# Mutating a minibinder against ubiquitin-related modifier 1

The target is ubiquitin-related modifier 1 from Nematocida.

Target sequence: MKVIFRGGLEDNVNSETLLVDIDELKNNLEKFEPCEIVVKDLIYYIERNHLKRDYKHFSTNGELEGGILCIINEVDWDILNEQNTVLNNNDTIHFITTLHGG

Starting binder sequence: QIKVTVYQDKDGDIILELKASKDYKVSVNTLTYSKKEGFASEKLTSDNGDIIAIVKYELIKDRKKPYIFFLISAVNKKGNKLKLLKEVDLNQ

The predicted pose of the binder on its target:
């Protein structure tokens, strides 16, 4: 799957675009059973592996911080199953912050 | 019942055309971001289901690494909802 960071979030990650394989994600999170991967799993994976050490605004314990949108295949997760939306290897996910200091 | 078309016209302007049934309230939030110039946003709304959002080429031609996002929201009184992102990346 392709994960894209926008709106300023790209400054807080090691790469503004990630290619994430679901089997590698499962291995990293130690999910060795046949199981569906959901967005919360991806958020944990990003937290663990792809944030800069001094990053302070993306997620806490697998929960997105306020003002961050999650878009799955061009659709806002708000009208899907949010953090429980099932992901596949061909999906494209955007994380976008819309909060900017005035 | 909801159609979104995004294109660049011959003048270089980025055009989003949203066409929806008249019973939809629609909005388009146009977001531009570059690391040099920061974040800018503009929101258009319509109670009749149609929006044309325009990003003028003059606004974007000199920006270093601009990104253009259209955040589209549509809802009708029956509770049908659409929330979409359309991204235009001019940095290829």
């Amino acid at each position: 799957m392709k994960v894209i960071f926008r709106g300023g979030l790209e400054d807080n990650v090691n790469s503004e675009t990630l290619l994430v394989d679901i089997d590698e994600l499962k291995n990293n999170l130690e999910k060795f059973e046949p199981c569906e991967i959901v967005v919360k799993d991806l958020i944990y994976y990003i937290e663990r592996n792809h944030l800069k050490r001094d990053y302070k605004h993306f997620s806490t314990n697998g929960e997105l911080e306020g003002g961050i949108l999650c878009i799955i295949n061009e659709v806002d997760w708000d009208i899907l199953n949010e953090q429980n939306t099932v992901l596949n290897n061909n999906d494209t996910i955007h994380f976008i912050t819309t909060l900017h200091g005035g | 019942q909801i159609k979104v078309t995004v294109y660049q016209d011959k003048d270089g302007d980025i055009i989003l055309e949203l066409k929806a049934s008249k019973d939809y309230k629609v909005s388009v939030n146009t977001l531009t971001y570059s690391k040099k110039e920061g974040f800018a946003s503009e929101k258009l709304t319509s109670d009749n289901g149609d929006i044309i959002a325009i990003v003028k080429y003059e606004l974007i031609k000199d920006r270093k690494k601009p990104y253009i996002f259209f955040l589209i929201s549509a809802v009708n009184k029956k509770g049908n909802k659409l929330k979409l992102l359309k991204e235009v990346d001019l940095n290829q």

All structures and binding effects here are computed rather than measured, so read each as a prediction.

## 1. L85I

L85I is predicted to be harmful. On binder strand 7, L85 rests against target I71, H94 and I96, while its backbone hydrogen bonds to that of target E74. The mutant has no reliable bound pose. Isoleucine is just as hydrophobic but branches nearer the backbone, so the patch may be selective for shape. The starting sequence remains the working design.

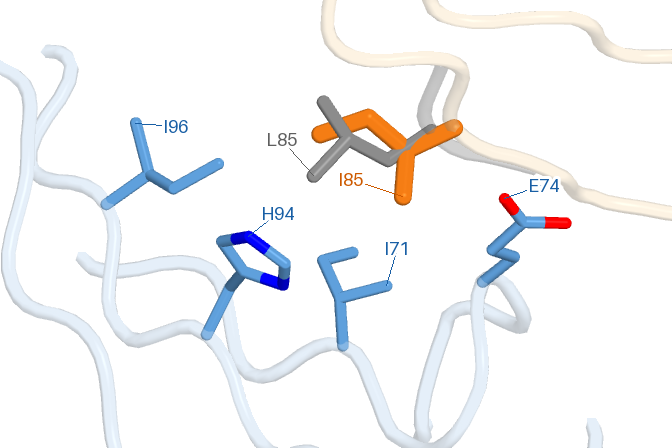
L85I beside target I71, E74, H94 and I96, with the old side chain in gray, the new one in orange and target residues in blue. These views use one predicted model apiece and draw its polar contacts as dashes; only those that persist from model to model count as bonds in the text.

## 2. E87V

The prediction for E87V is harmful. Binder E87, also on strand 7, forms a salt bridge with target R6 and a hydrogen bond to target H94. A valine side chain can make neither, which may explain why the mutant cannot be placed on the target with confidence. E87 stays.

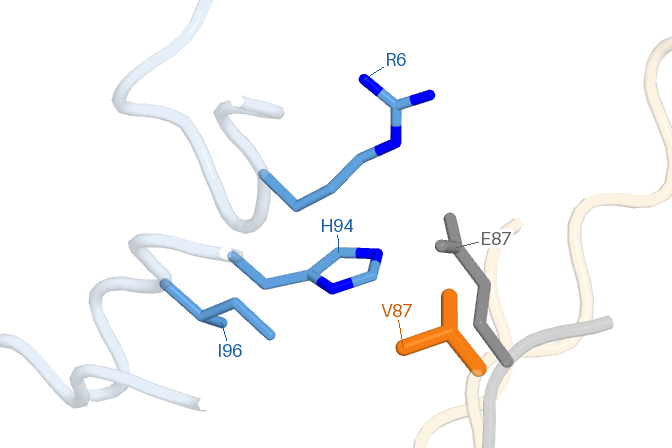
E87V with target R6, H94 and I96.

## 3. Y33F+F39D+L71K

Together, Y33F+F39D+L71K are predicted to be very harmful. In the working design, Y33 on strand 3 lies against target G7, G8 and E10, F39 on strand 4 meets target H100, and L71 on strand 6 meets target L69.

The mutations remove a hydroxyl and replace two hydrophobic side chains with charged ones, and no dependable pose emerges. Lysine beside a target leucine is a plausible liability, but the three effects cannot be separated. None of the mutations is kept.

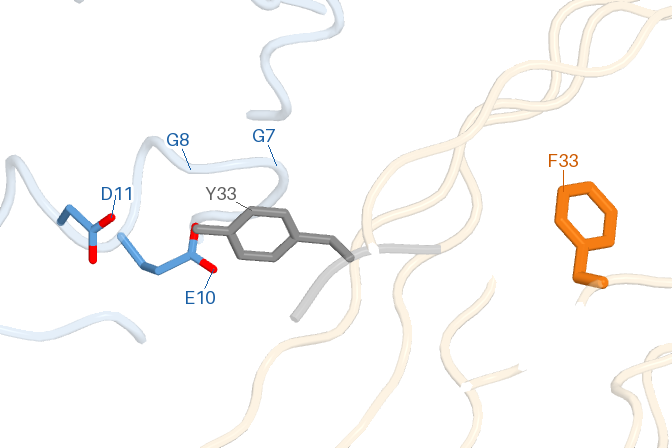
Y33F laid onto the working design's pose, near target G7, G8, E10 and D11.

## 4. K35R+K83M+E87D

K35R+K83M+E87D is predicted to be harmful. Each original binder residue makes a salt bridge: K35, in a loop, with target D11, K83 with target D78, and E87 with target R6. K83, on strand 7, also leans on target D76 and I79 and pairs its backbone with that of D76.

The mutant's placement is uncertain. Arginine and aspartate keep the original charges but alter the reach, while methionine removes a charge. Any of these could contribute, and all are discarded.

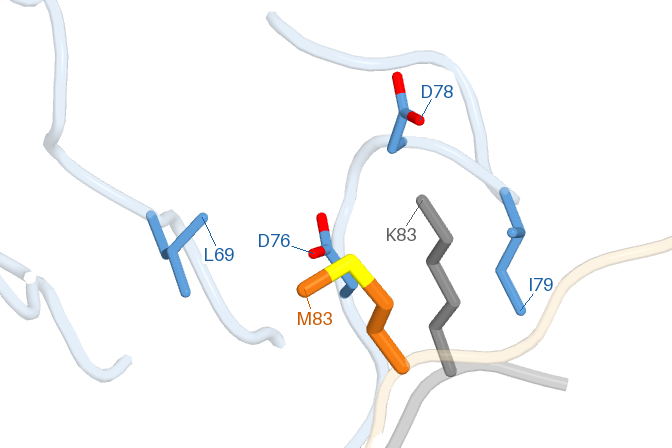
K83M with target L69, D76, D78 and I79.

## 5. L71F

L71F is predicted to be helpful. On strand 6, binder L71 contacts only target L69, whereas phenylalanine reaches both L69 and T98. The larger ring probably covers more of this surface while keeping it in hydrophobic company.

Elsewhere, binder L31 gains contact with target T98, and binder F39 with target G7 and T98. Binder Y33 loses target G8, and binder L85 loses target I96, so the effect extends beyond one side chain. L71F joins the working design.

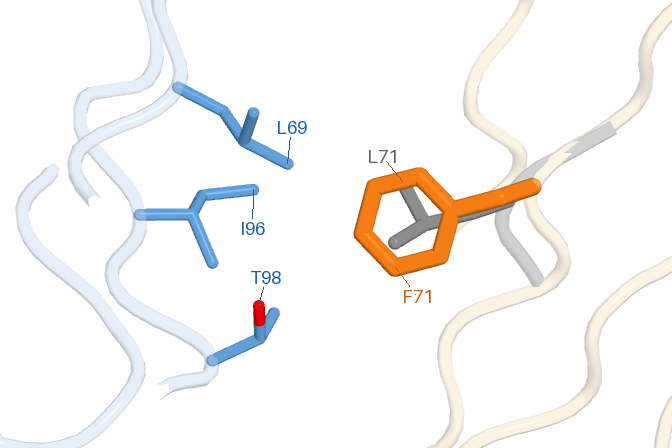
L71F with target L69, I96 and T98.

## 6. N29D

A strongly harmful effect is predicted for N29D. Binder N29, on strand 3, has no consistent contact with the target, and the mutant yields no trustworthy pose, so contacts do not explain the result. The added negative charge might disturb the binder itself or its approach to an acidic target. N29 is retained.

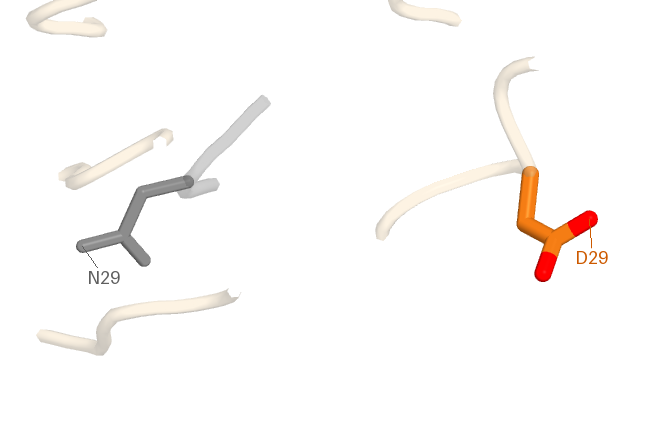
N29D laid onto the working design's pose, with no target residue close enough to draw.

## 7. Q8E+K36S+F69L

Q8E+K36S+F69L is predicted to be very helpful. Binder positions 8, on strand 1, and 36, in a loop, make no lasting target contact before or after. On strand 6, leucine at binder position 69 sits against target R6 and I96, as phenylalanine does.

The surroundings shift. Binder D89 gains a salt bridge with target R6, Y67 meets target E10, and L85 regains target I96. Meanwhile, binder L31 and F39 lose target T98, and Y33 loses target G7. A smaller residue at 69 might let its neighbors settle closer, but no mutant isolates that effect. All three mutations are carried forward.

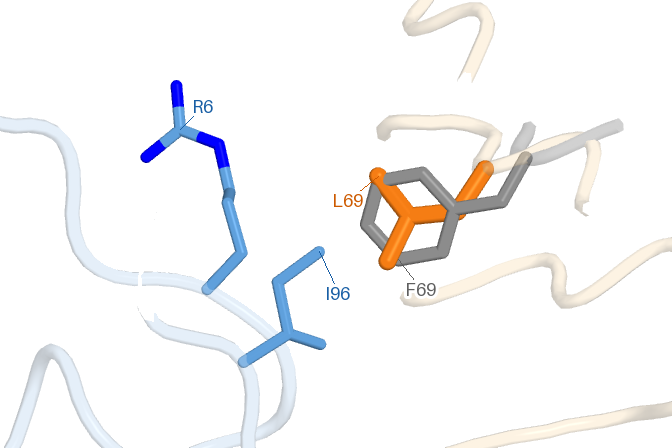
F69L with target R6 and I96.

## 8. D13N

D13N is predicted to be harmless, with no clear gain. Neither residue at this position on binder strand 2 engages the target steadily, which fits the lack of effect when the charge is removed. The working design keeps D13.

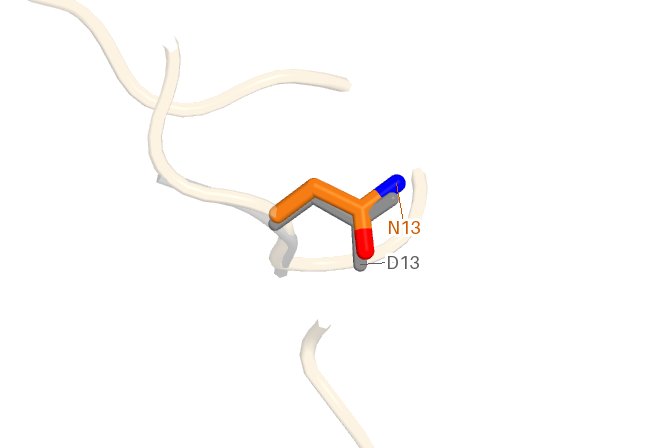
D13N, with no target residue near enough to show.

## 9. N29D

On the updated working design, N29D is again predicted to be very harmful. Binder N29 still lacks a regular target partner, and the mutant again has no convincing pose. The contacts give no reason, but the penalty now appears in two sequence backgrounds. The mutation is dropped.

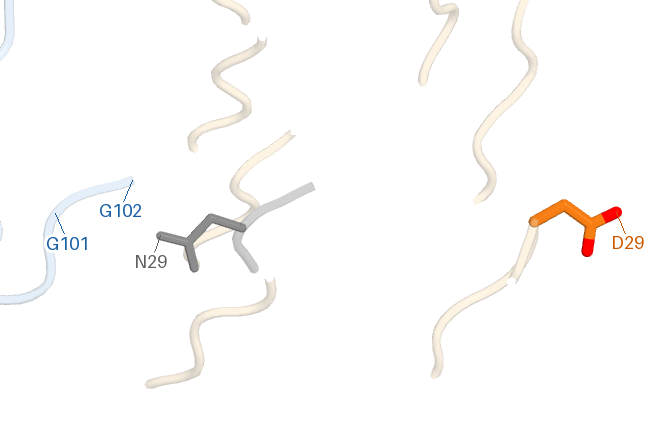
N29D laid onto the working design's pose, with target G101 and G102.

## 10. N29Q

The prediction for N29Q is neutral. Like asparagine, glutamine makes no persistent target contact here. Since a longer, uncharged amide is tolerated, aspartate's penalty probably comes from its charge and not from a strict need for asparagine. The working design is unchanged.

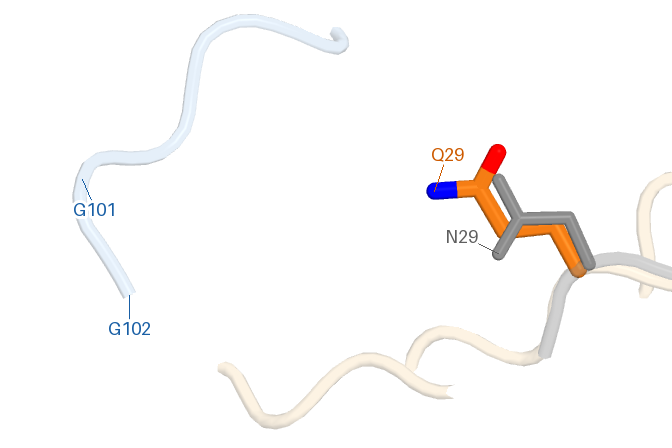
N29Q with target G101 and G102.

## 11. L82M

L82M is expected to be harmless. On binder strand 7, leucine and methionine both just graze target I79. Exchanging hydrophobic side chains at so marginal a contact seems to offer little, and L82 stays.

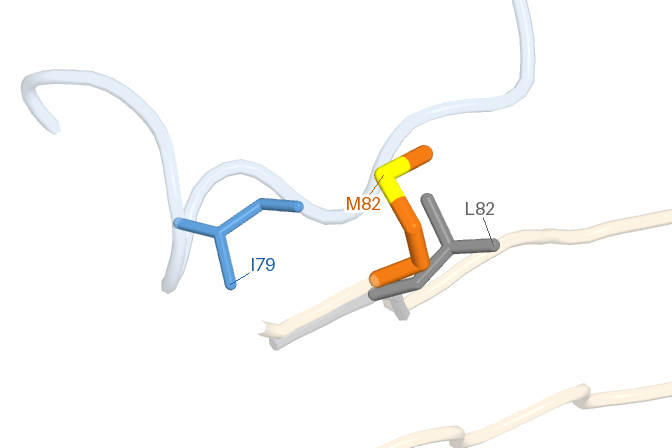
L82M beside target I79.

## 12. K81W

K81W makes essentially no predicted difference. In the working design, K81 on strand 7 only brushes target I79, and tryptophan does no more despite its size. Binder K83 loses a salt bridge it now makes with target D76, without an evident net cost. The mutation is not adopted.

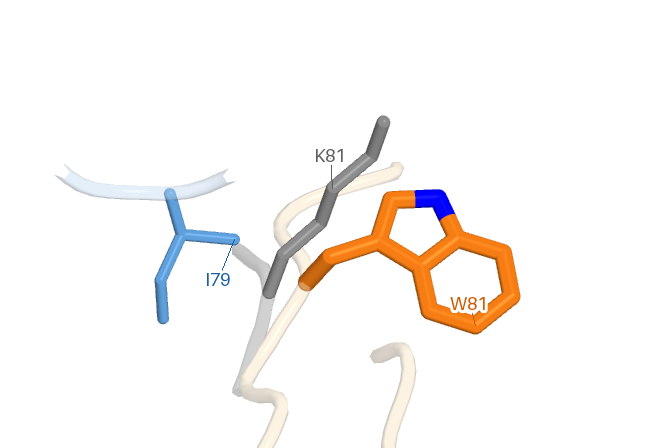
K81W beside target I79.

## 13. K86H

K86H is predicted to be harmful. Binder K86, on strand 7, lies along target E74 and forms a salt bridge with it, while histidine scarcely reaches that residue. Being shorter and mostly uncharged at neutral pH, histidine is probably a poor partner for this carboxylate. K86 remains.

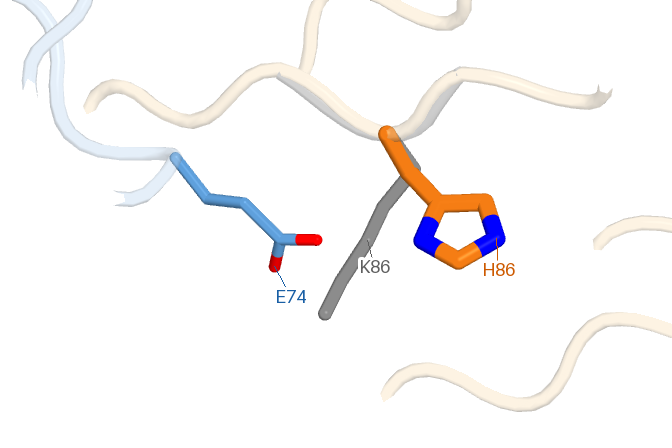
K86H beside target E74.

## 14. L85R

For L85R, the predicted harm is large. Binder L85 sits among target I71, H94 and I96, and with arginine there is no reliable pose. Burying a long, charged side chain in this mostly nonpolar patch is likely costly and could disrupt the backbone pairing with target E74. Taken with L85I, this suggests that both shape and hydrophobicity matter. L85 is kept.

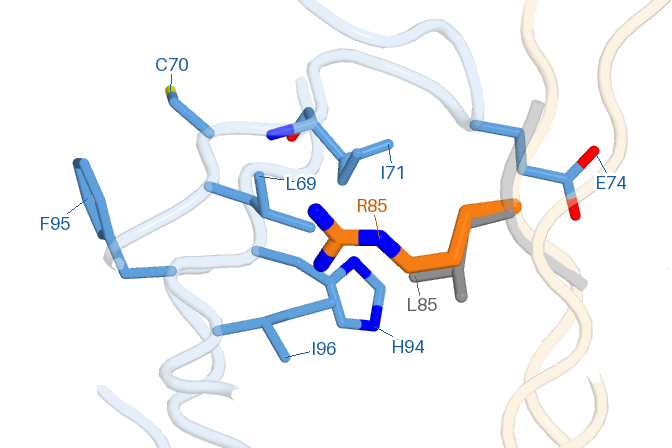
L85R laid onto the working design's pose, among target residues including I71, E74, H94 and I96.

## 15. F39I

F39I is predicted to be harmless. On binder strand 4, F39 now contacts target G7. Isoleucine meets target H100 instead, and binder Y33 picks up target G8. These exchanges appear to balance, so the working design keeps F39.

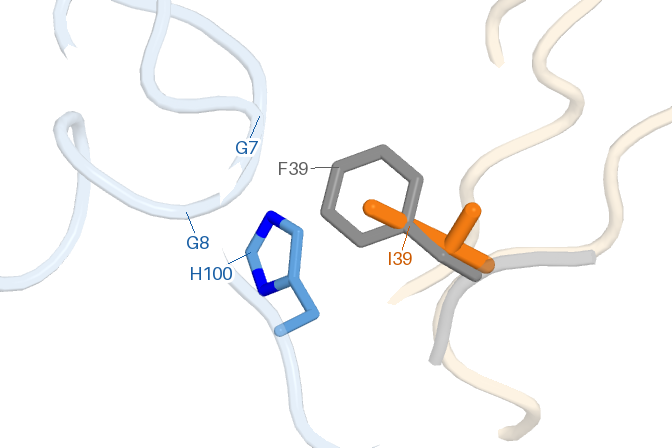
F39I with target G7, G8 and H100.

## 16. K83E

K83E is predicted to be severely harmful. Binder K83 lies against target D76, D78 and I79 and forms salt bridges with both aspartates. Glutamate preserves the backbone hydrogen bond to D76 but loses the packing and brings a negative charge near both acids. Turning attraction into repulsion is the likely cause, and K83 stays.

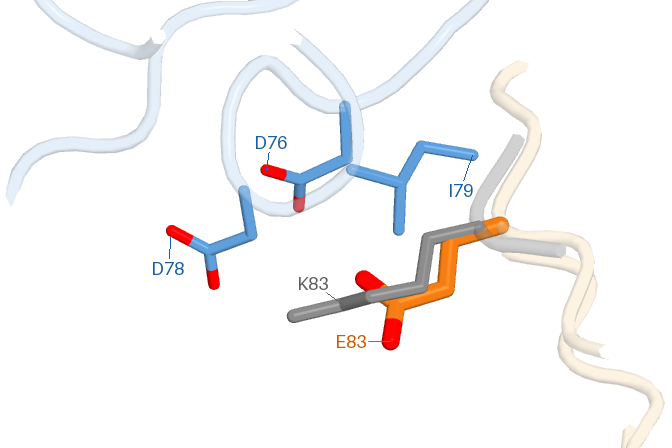
K83E with target D76, D78 and I79.

## 17. F39N

No appreciable change is predicted for F39N. Asparagine, like isoleucine, trades contact with target G7 for H100, while binder Y33 gains target G7 and G8. Aromatic, branched and small polar residues fare alike here, suggesting that position 39 carries little of the interface. F39 is retained.

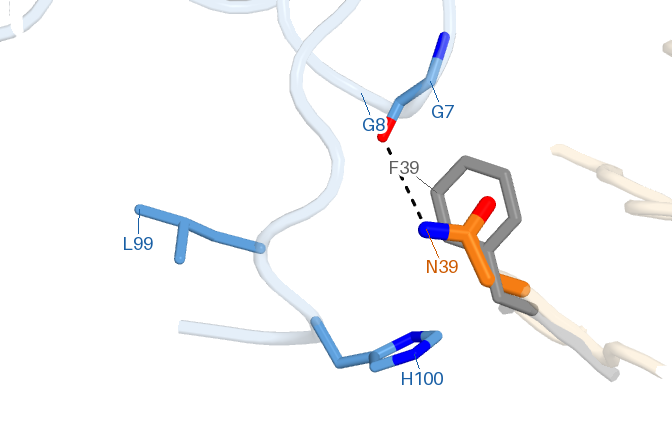
F39N with target G7, G8, L99 and H100.

## 18. G38P

G38P is predicted to be helpful. Binder G38, on strand 4, has no stable target contact, and proline only skims the target's terminal G101 and G102. Nearby, however, binder S36 gains contact with target E10 and a hydrogen bond to target D11, and binder Y33 replaces F39 against target G7.

Proline restricts a backbone that glycine leaves flexible, so it may help by positioning the adjacent loop. G38P enters the working design.

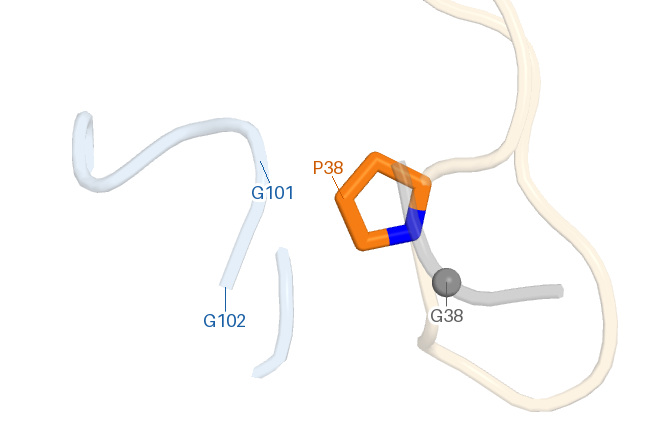
G38P with target G101 and G102.

## The final design and what the target wants

The best design carries Q8E+K36S+G38P+F69L+L71F. It is predicted to bind far better than the starting design, and its interface is modeled with confidence.

Final sequence: QIKVTVYEDKDGDIILELKASKDYKVSVNTLTYSKSEPFASEKLTSDNGDIIAIVKYELIKDRKKPYILFFISAVNKKGNKLKLLKEVDLNQ

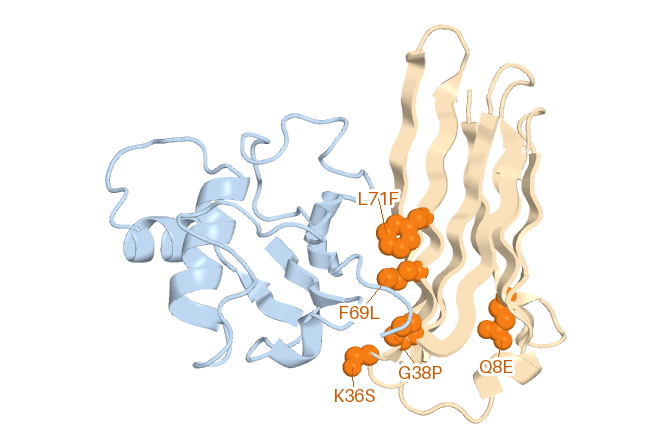
The final complex, with the target in pale blue, the binder in pale orange and side chains that differ from the start as orange spheres.

The predictions favor a binder whose strand 7 pairs with the target backbone, through K83 to target D76 and L85 to target E74. Position 85 prefers leucine against target I71, H94 and I96, with binder L84 next to it on target V75. Complementary charges flank this center: binder K83 faces target D76 and D78, K86 faces target E74, and E87 and D89 face target R6.

On strand 6, they favor phenylalanine at binder position 71, finally against target L69 and I96. Leucine at binder position 69 covers target R6 and I96, though its benefit is seen only together with Q8E and K36S. Binder Y67 hydrogen bonds to target E10 and the G7 backbone. Proline is favored at binder position 38, where it may help Y33 and S36 meet the target's G7 to D11 stretch.

The predictions argue against isoleucine or arginine at binder position 85, an acid at 83, losing the salt bridges at 86 or 87, and aspartate at 29 despite its lack of steady contact. The single mutations tried at 13, 39, 81 and 82 are tolerated but bring no predicted gain.